# Antibody Fv mutations against a DUF2914 domain-containing protein

The target is a bacterial DUF2914 domain-containing protein.

Target sequence: MCEGIKDHRPRDEAIVFSIRLGSIYCFTDFEPVPDKTNIYHRWFIRDKLRTERKLPVKPARWSTFSKIRLLKGDKGPWRVEITDQQGIIFQTLRFSVTD

Starting Fv, numbered sequentially along each chain: VH: QVQLVQSGAEVKKPGASVKVSCKASGYTFTNDLIHWVRQAPGQGLEWMGYISPFSGDTNYHQNFKDRVTMTRDTSISTAYMELSRLRSDDTAVYYCARQGNQDPGGKIFEPWGQGTTVTVSS VL: DIVMSQSPSSLSASVGDRVTITCKSSQSLYRSKYGRNLLAWYQQKPGKSPKLLIYWASTRLSGVPDRFSGSGSGTDFTLTISSLQPEDFATYYCQQYASLTTFGQGTKLEIK

In silico complex, binder last:
């Protein structure tokens, strides 16, 4: 389980997941949301974008998530960039996948 | 080294179309948005829109949305901007630019292509 | 669009002068989720593409000389060159990236 944004504080970079989990979730909670818009979860493995999930958010507060299914080649360093509709990063969540 | 290299200068007649290419190297092309910005002679910079090389999704400035098409070919790390129904006031230098990584650096356009001069004349 | 106004439109100065260029936005560029003002400064020399100098209003890009500094917040921003050099002859643009993006109209800096 990967959690982000309620505020823009730095995250601990030591998070490690087992590849045997099969999937990893990224949960984000937004407050305030002044107008309906989209945000993105951009999942990177070894600094290469694997998937980009466009997620609608609505006023006044909105929680949303995305999921990645782990494949055999998916060990190593991961990050999820959480961005606004223009790709400006709110926060980056980093973790590793092992085993 | 990160580079954006654009196609050469074009001379067009009013009513024609032009397609400018922007070849990326030195980074993973699909990671970052590509923006297009133009500059008429003696004038400032005018943002036209962007494309996501990953998804192909685009966002065009309202002034161009009826005439501009942005595409990419990920197999050759190249973005394209096509402007149709050209008029003399479309004479400008057209730039591509990478939207730089903001975490933690926060850069917005770095690098820029060298620019492509498009001249529209009768 | 957020409108960006630069002043002055042009400026003549001598080597060694301190110069200040201002940029005003029609809306605040501060975004609490980033803790930043989403404003950048670019330098463009004749016949060349723009070169990023400063982002987040005040953060210098690596390799940019210390004589360039950015300041301001909200709607009012400045670029300062503390001791003008001959190579600083250029046009300078501010850019907001808080809502899509727009550029100021530019400030042409001419060396006397």
């Amino acid at each position: 389980m990967c959690e982000g944004i309620k505020d823009h504080r730095p995250r601990d970079e030591a998070i490690v997941f087992s590849i045997r989990l099969g999937s990893i979730y990224c949960f984000t909670d937004f407050e305030p949301v002044p107008d309906k818009t989209n945000i993105y979860h951009r999942w990177f493995i070894r600094d290469k974008l694997r998937t980009e999930r466009k997620l609608p958010v609505k006023p006044a507060r909105w929680s949303t998530f995305s999921k990645i299914r782990l494949l055999k080649g998916d060990k190593g360093p991961w990050r999820v960039e959480i961005t606004d509709q223009q790709g400006i990063i709110f926060q980056t969540l980093r973790f590793s996948v092992t085993d | 080294q990160v580079q954006l290299v654009q196609s050469g200068a074009e001379v067009k007649k009013p009513g024609a179309s032009v397609k400018v290419s922007c070849k990326a190297s030195g980074y993973t092309f699909t990671n970052d948005l590509i923006h297009w910005v133009r500059q008429a002679p003696g004038q400032g910079l005018e943002w036209m829109g962007y494309i996501s090389p990953f998804s192909g999704d685009t966002n065009y400035h309202q002034n161009f949305k009826d005439r501009v098409t942005m595409t990419r070919d990920t197999s050759i790390s190249t973005a394209y901007m096509e402007l149709s129904r050209l008029r003399s006031d479309d004479t400008a230098v057209y730039y591509c630019a990478r939207q730089g990584n903001q975490d933690p650096g926060g850069k917005i356009f770095e690098p820029w292509g060298q620019g492509t001069t498009v001249t529209v004349s009768s | 669009d957020i409108v960006m106004s630069q002043s002055p439109s042009s400026l003549s100065a001598s080597v060694g002068d301190r110069v200040t260029i201002t940029c005003k936005s029609s809306q605040s560029l501060y975004r609490s989720k980033y803790g930043r003002n989403l404003l950048a400064w670019y330098q463009q020399k004749p016949g060349k593409s723009p070169k990023l100098l400063i982002y987040w209003a005040s953060t210098r890009l690596s390799g940019v000389p210390d004589r360039f500094s950015g300041s301001g917040s909200g709607t009012d921003f400045t670029l300062t060159i503390s001791s003008l050099q001959p190579e600083d002859f250029a046009t300078y643009y501010c850019q907001q990236y808080a809502s899509l993006t727009t550029f100021g109209q530019g400030t042409k800096l001419e060396i006397k």

All structures and binding effects below are computed predictions, and none has been measured.

## VH N31H and Y50Q

Q: What do VH N31H and Y50Q do to the starting design?

A: Predicted affinity is about the same, so the start remains the incumbent. Histidine keeps position 31's hydrogen bonds to target R42 and L49, trading the one to D47 for packing against K48 and L49. Glutamine, like tyrosine, bonds to the target Q85 backbone. New VH bonds to target E52 and Y40 may offset the loss of VL Y34's bond to target D84.

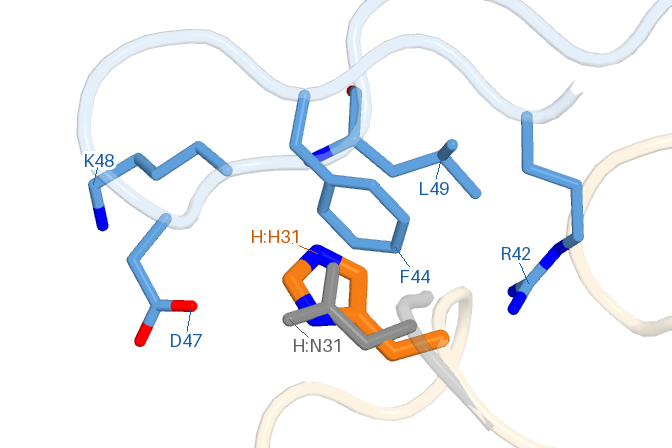
VH N31H beside target R42, F44 and D47–L49, with the old side chain gray, the new one orange and target residues blue. The close-ups each come from a single predicted structure, whose polar contacts are dashed; the text follows the consensus of the predictions, so the two can differ.

## VL L38R and A98S

Q: How do VL L38R and A98S fare?

A: The calculation disfavors them. The original residues only graze target I88 and Q86, respectively, and the variant cannot be placed reliably. A charge beside hydrophobic I88 may be costly, though neither mutation is tested alone.

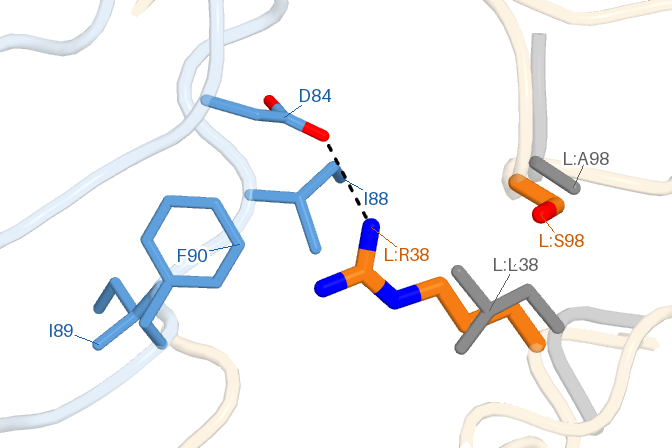
VL L38R and A98S with target D84 and I88–F90.

## VH F54K and S55K

Q: What follows from VH F54K and S55K in CDR-H2?

A: Predicted affinity is lower. VH F54 lies across target L49, R50, T51 and E52, while VH S55 just reaches E52. The variant's binding mode is uncertain, but flexible lysines may be poor substitutes for a flat ring against this strand, even with a glutamate nearby.

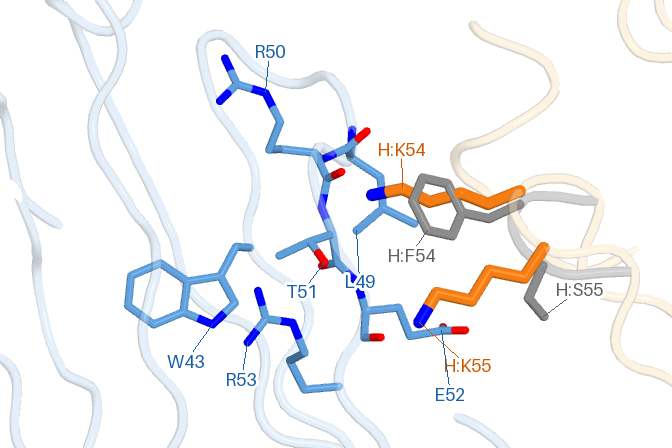
VH F54K and S55K laid onto the earlier pose, beside target L49–R53.

## VH N31S

Q: What happens with VH N31S in CDR-H1?

A: It is predicted to be damaging. VH N31 rests against target F44, hydrogen-bonds to the D47 and L49 backbones, and bonds to R42 through its own backbone. The variant has no dependable pose; serine is probably too short to reproduce the amide's bonds.

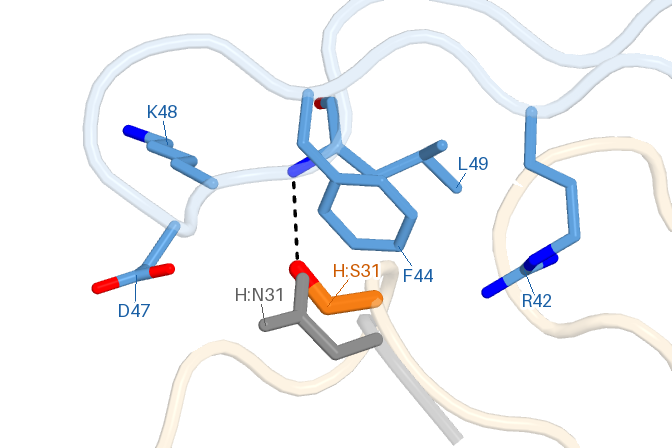
VH N31S with target R42, F44 and D47–L49.

## VH N31R

Q: How does the longer side chain of VH N31R compare?

A: The calculation disfavors it, and its placement is unresolved. Arginine can donate hydrogen bonds, but it may overshoot the backbone groups that asparagine reaches, while bringing positive charge near target R42 and K48.

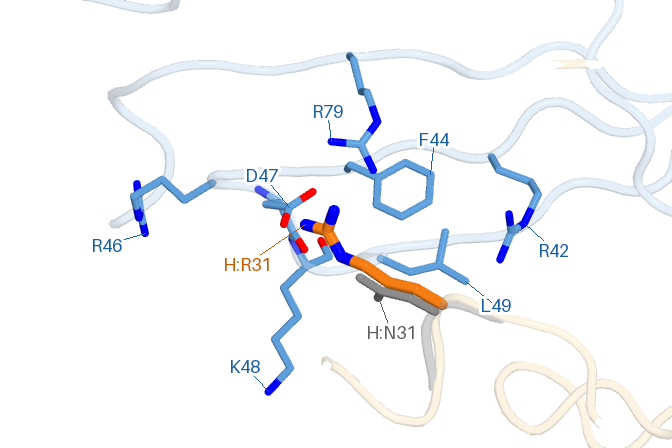
VH N31R laid onto the earlier pose, near target R42, F44 and D47–L49.

## VH S55N and VL K33L

Q: What comes of pairing VH S55N with VL K33L?

A: Predicted affinity is much higher, and this design becomes the incumbent. Leucine contacts target F90 as lysine did, VH N55 only brushes target E52, and VL Y34 gains packing against target D84. A nonpolar side chain plausibly suits the F90 ring better, but the two mutations' contributions cannot be separated.

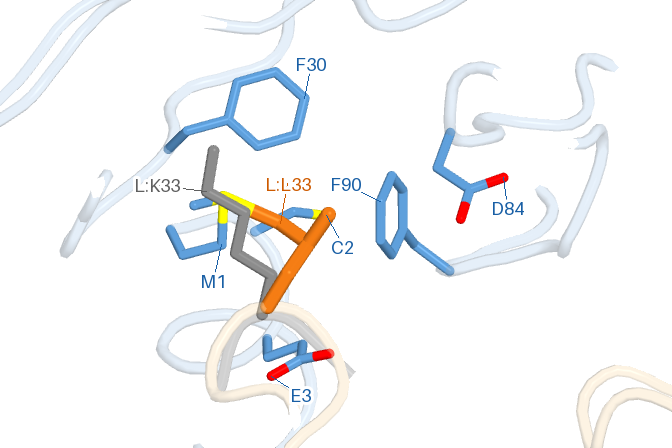
VL K33L near target D84 and F90, with the old binder laid onto the new pose.

## VH N31S with VH N55 and VL L33

Q: How does VH N31S behave in this background?

A: It is strongly disfavored by the calculation. The incumbent retains asparagine's bonds to target R42, D47 and L49, whereas the serine variant again lacks a reliable pose. The carried mutations apparently cannot replace that network.

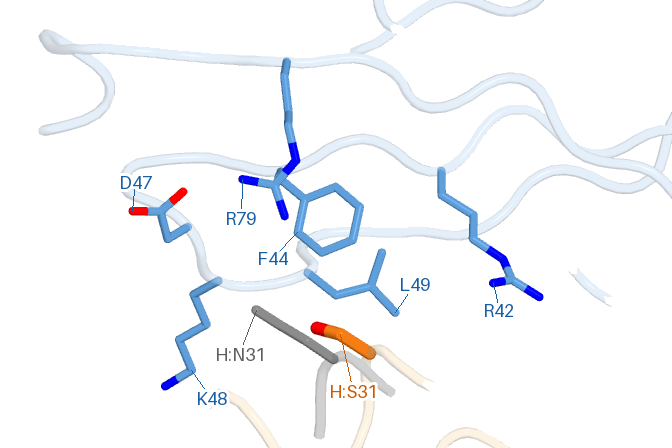
VH N31S with target R42, F44, D47–L49 and R79.

## VH F54H

Q: What does exchanging rings through VH F54H do?

A: Predicted affinity is far lower. Phenylalanine covers target L49, R50 and E52 in the incumbent, and the variant yields no trustworthy complex. Histidine is smaller and more polar, which suggests that hydrophobic surface matters here beyond aromaticity alone.

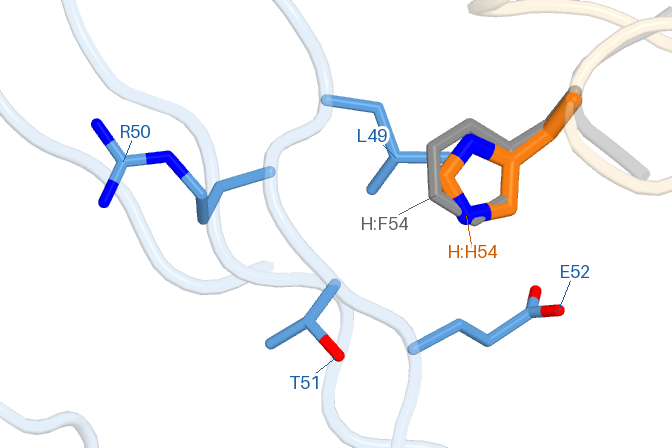
VH F54H beside target L49–E52.

## VH N31Y and F54H

Q: What if VH N31Y accompanies F54H?

A: The pair is predicted to be severely damaging, with no clear binding mode. Tyrosine may crowd the site around target F44 and L49. However, F54H alone carries a large penalty, so tyrosine's own effect is unknown.

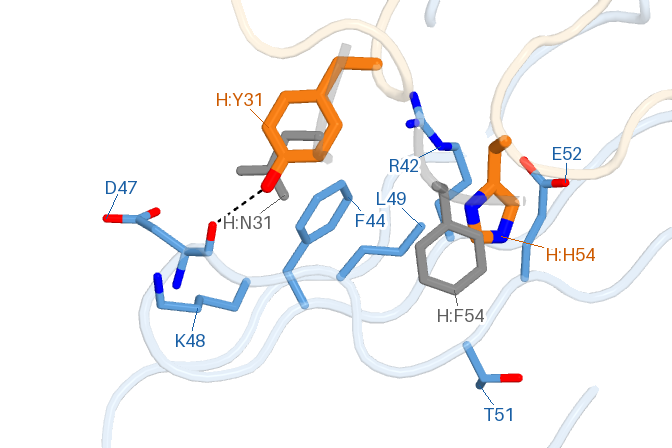
VH N31Y and F54H with target R42, F44, L49 and E52.

## VH L33Y

Q: How does the calculation treat VH L33Y in CDR-H1?

A: It is favored and joins the incumbent. Leucine scarcely reaches target Q86, whereas tyrosine settles against G87. Glycine leaves its backbone accessible, and a broad ring may cover it well. That seems to outweigh VL Y34 losing its packing with target D84 and its bond to the I88 backbone.

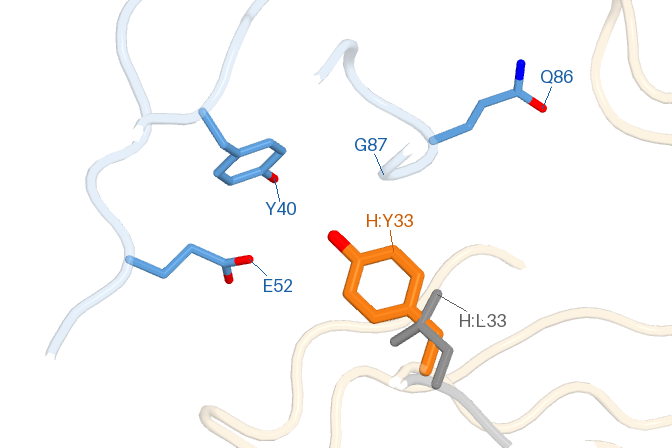
VH L33Y with target Y40, E52, Q86 and G87.

## VH Q99T and G105V

Q: What do VH Q99T and G105V do in CDR-H3?

A: They lower predicted affinity. The shorter threonine loses glutamine's bond to the target Q86 backbone, and valine loses glycine's backbone-to-backbone bond with target I89, perhaps because its branched side chain hinders close approach. The pose shifts, and VH N101 and D103 no longer pack against I89. New contacts, including a salt bridge from VH D103 to target R94, apparently do not compensate.

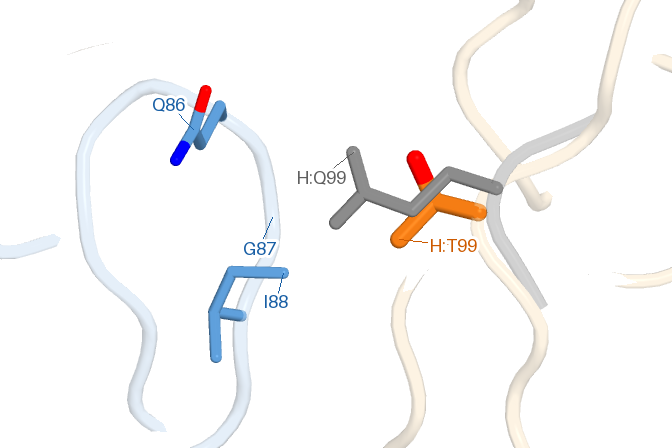
VH Q99T beside target Q86–I88.

## VH Y33P

Q: What is the effect of VH Y33P?

A: The calculation strongly disfavors it. Proline makes no lasting target contact, so the packing against target G87 disappears, as does that of VH D103 against target I89. VL Y34 regains its bond to target I88. Besides removing the aromatic ring, proline may distort the local backbone.

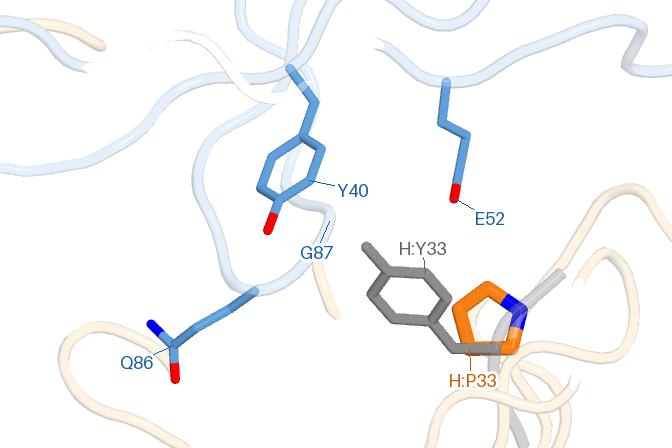
VH Y33P with target Y40, E52, Q86 and G87.

## VH S52N and VL Y97N

Q: How do VH S52N and VL Y97N fare together?

A: They are predicted to be advantageous, and both enter the incumbent. VH N52 hydrogen-bonds to target E52, which serine hardly reached. VL N97 makes only glancing contact with target Q86 and I88, while VH P104 gains packing against target F90. The amide's longer reach at VH 52 is a plausible cause, though neither mutation is isolated.

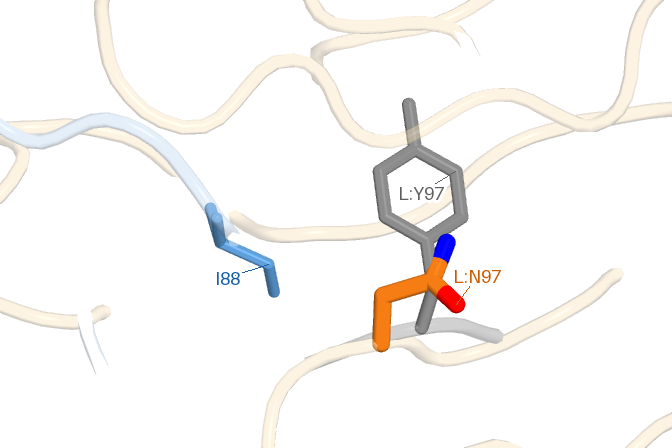
VL Y97N beside target I88.

## VH N31D and Y33M

Q: What results from VH N31D with Y33M?

A: Predicted affinity falls sharply, and the complex cannot be modelled with confidence. Aspartate lacks the amide donor that probably serves the target D47 and L49 backbones. Methionine removes the ring now lying against target Q86 and G87. Either loss could be responsible.

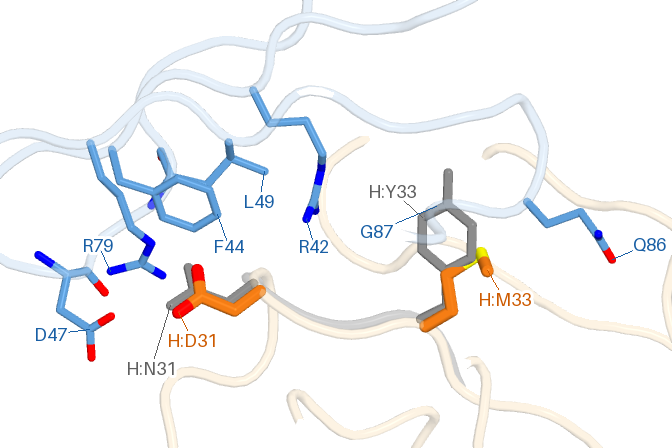
VH N31D and Y33M laid onto the earlier pose, near target R42, F44, D47, L49, Q86 and G87.

## VL N97E

Q: What does VL N97E do in CDR-L3?

A: It is disfavored by the calculation. Both side chains merely skim target Q86 and I88, so the local contacts explain little. VH P104 loses its packing against target F90, suggesting an indirect cost of the added length or charge.

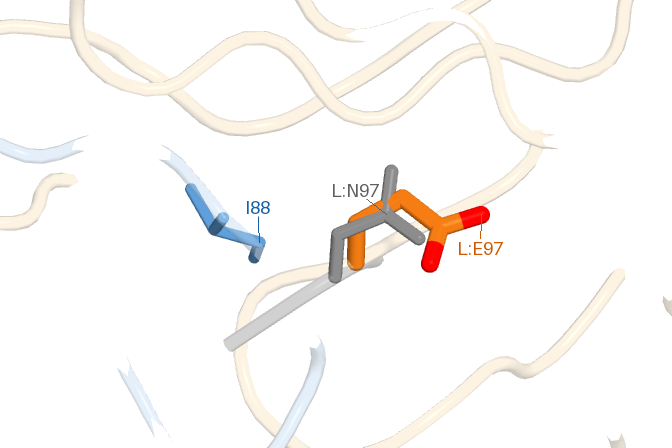
VL N97E beside target I88.

## VL S32T and S99Y

Q: How do VL S32T and S99Y compare with the incumbent?

A: They are predicted to be tolerated, with no clear change, and are not carried forward. VL 32 still has no stable target contact, and VL 99 stays at the fringe of target Q86. VL L100 loses its bond and packing with Q86 at no evident net cost.

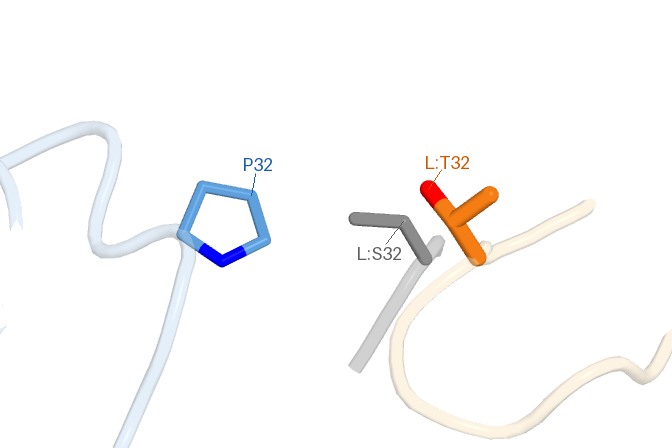
VL S32T with target P32.

## What this target wants from a binder

The best design carries VH L33Y, S52N and S55N with VL K33L and Y97N. Its predicted affinity is far higher than the start's, and its interface is modelled confidently.

Final sequence: VH: QVQLVQSGAEVKKPGASVKVSCKASGYTFTNDYIHWVRQAPGQGLEWMGYINPFNGDTNYHQNFKDRVTMTRDTSISTAYMELSRLRSDDTAVYYCARQGNQDPGGKIFEPWGQGTTVTVSS VL: DIVMSQSPSSLSASVGDRVTITCKSSQSLYRSLYGRNLLAWYQQKPGKSPKLLIYWASTRLSGVPDRFSGSGSGTDFTLTISSLQPEDFATYYCQQNASLTTFGQGTKLEIK

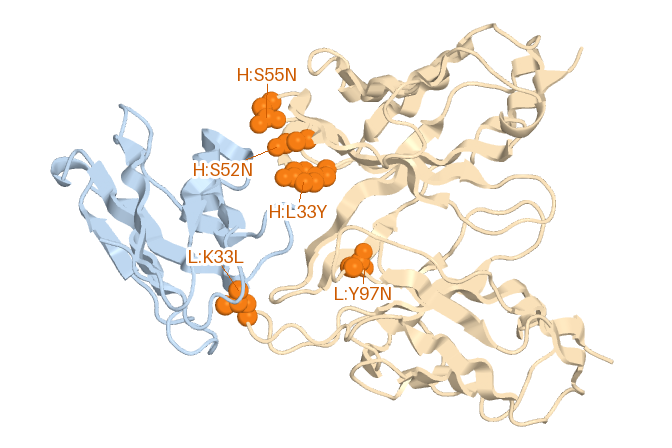
The final complex, with the target pale blue, the binder pale orange and side chains that differ from the start as orange spheres.

Along target R42–E52, the predictions favor a neutral hydrogen-bond donor at VH 31, where asparagine is retained and histidine is tolerated alongside Y50Q. They also favor a hydrophobic ring at VH 54, flanked by asparagines at VH 52 and 55, both bonded to target E52 in the final model.

Along target D84–T92, they favor tyrosine at VH 33 over Q86 and G87 and, as parts of paired changes, leucine at VL 33 against F90 and asparagine at VL 97. VL Y34 covers target I88–F90, while VH Y50, Q99, N101, D103 and G105 hydrogen-bond to the target backbone.

The predictions argue against serine or arginine at VH 31, histidine at VH 54, proline at VH 33, and the β-branched pair at VH 99 and 105. Added charge also warrants caution: every design introducing lysine, arginine, aspartate or glutamate has lower predicted affinity.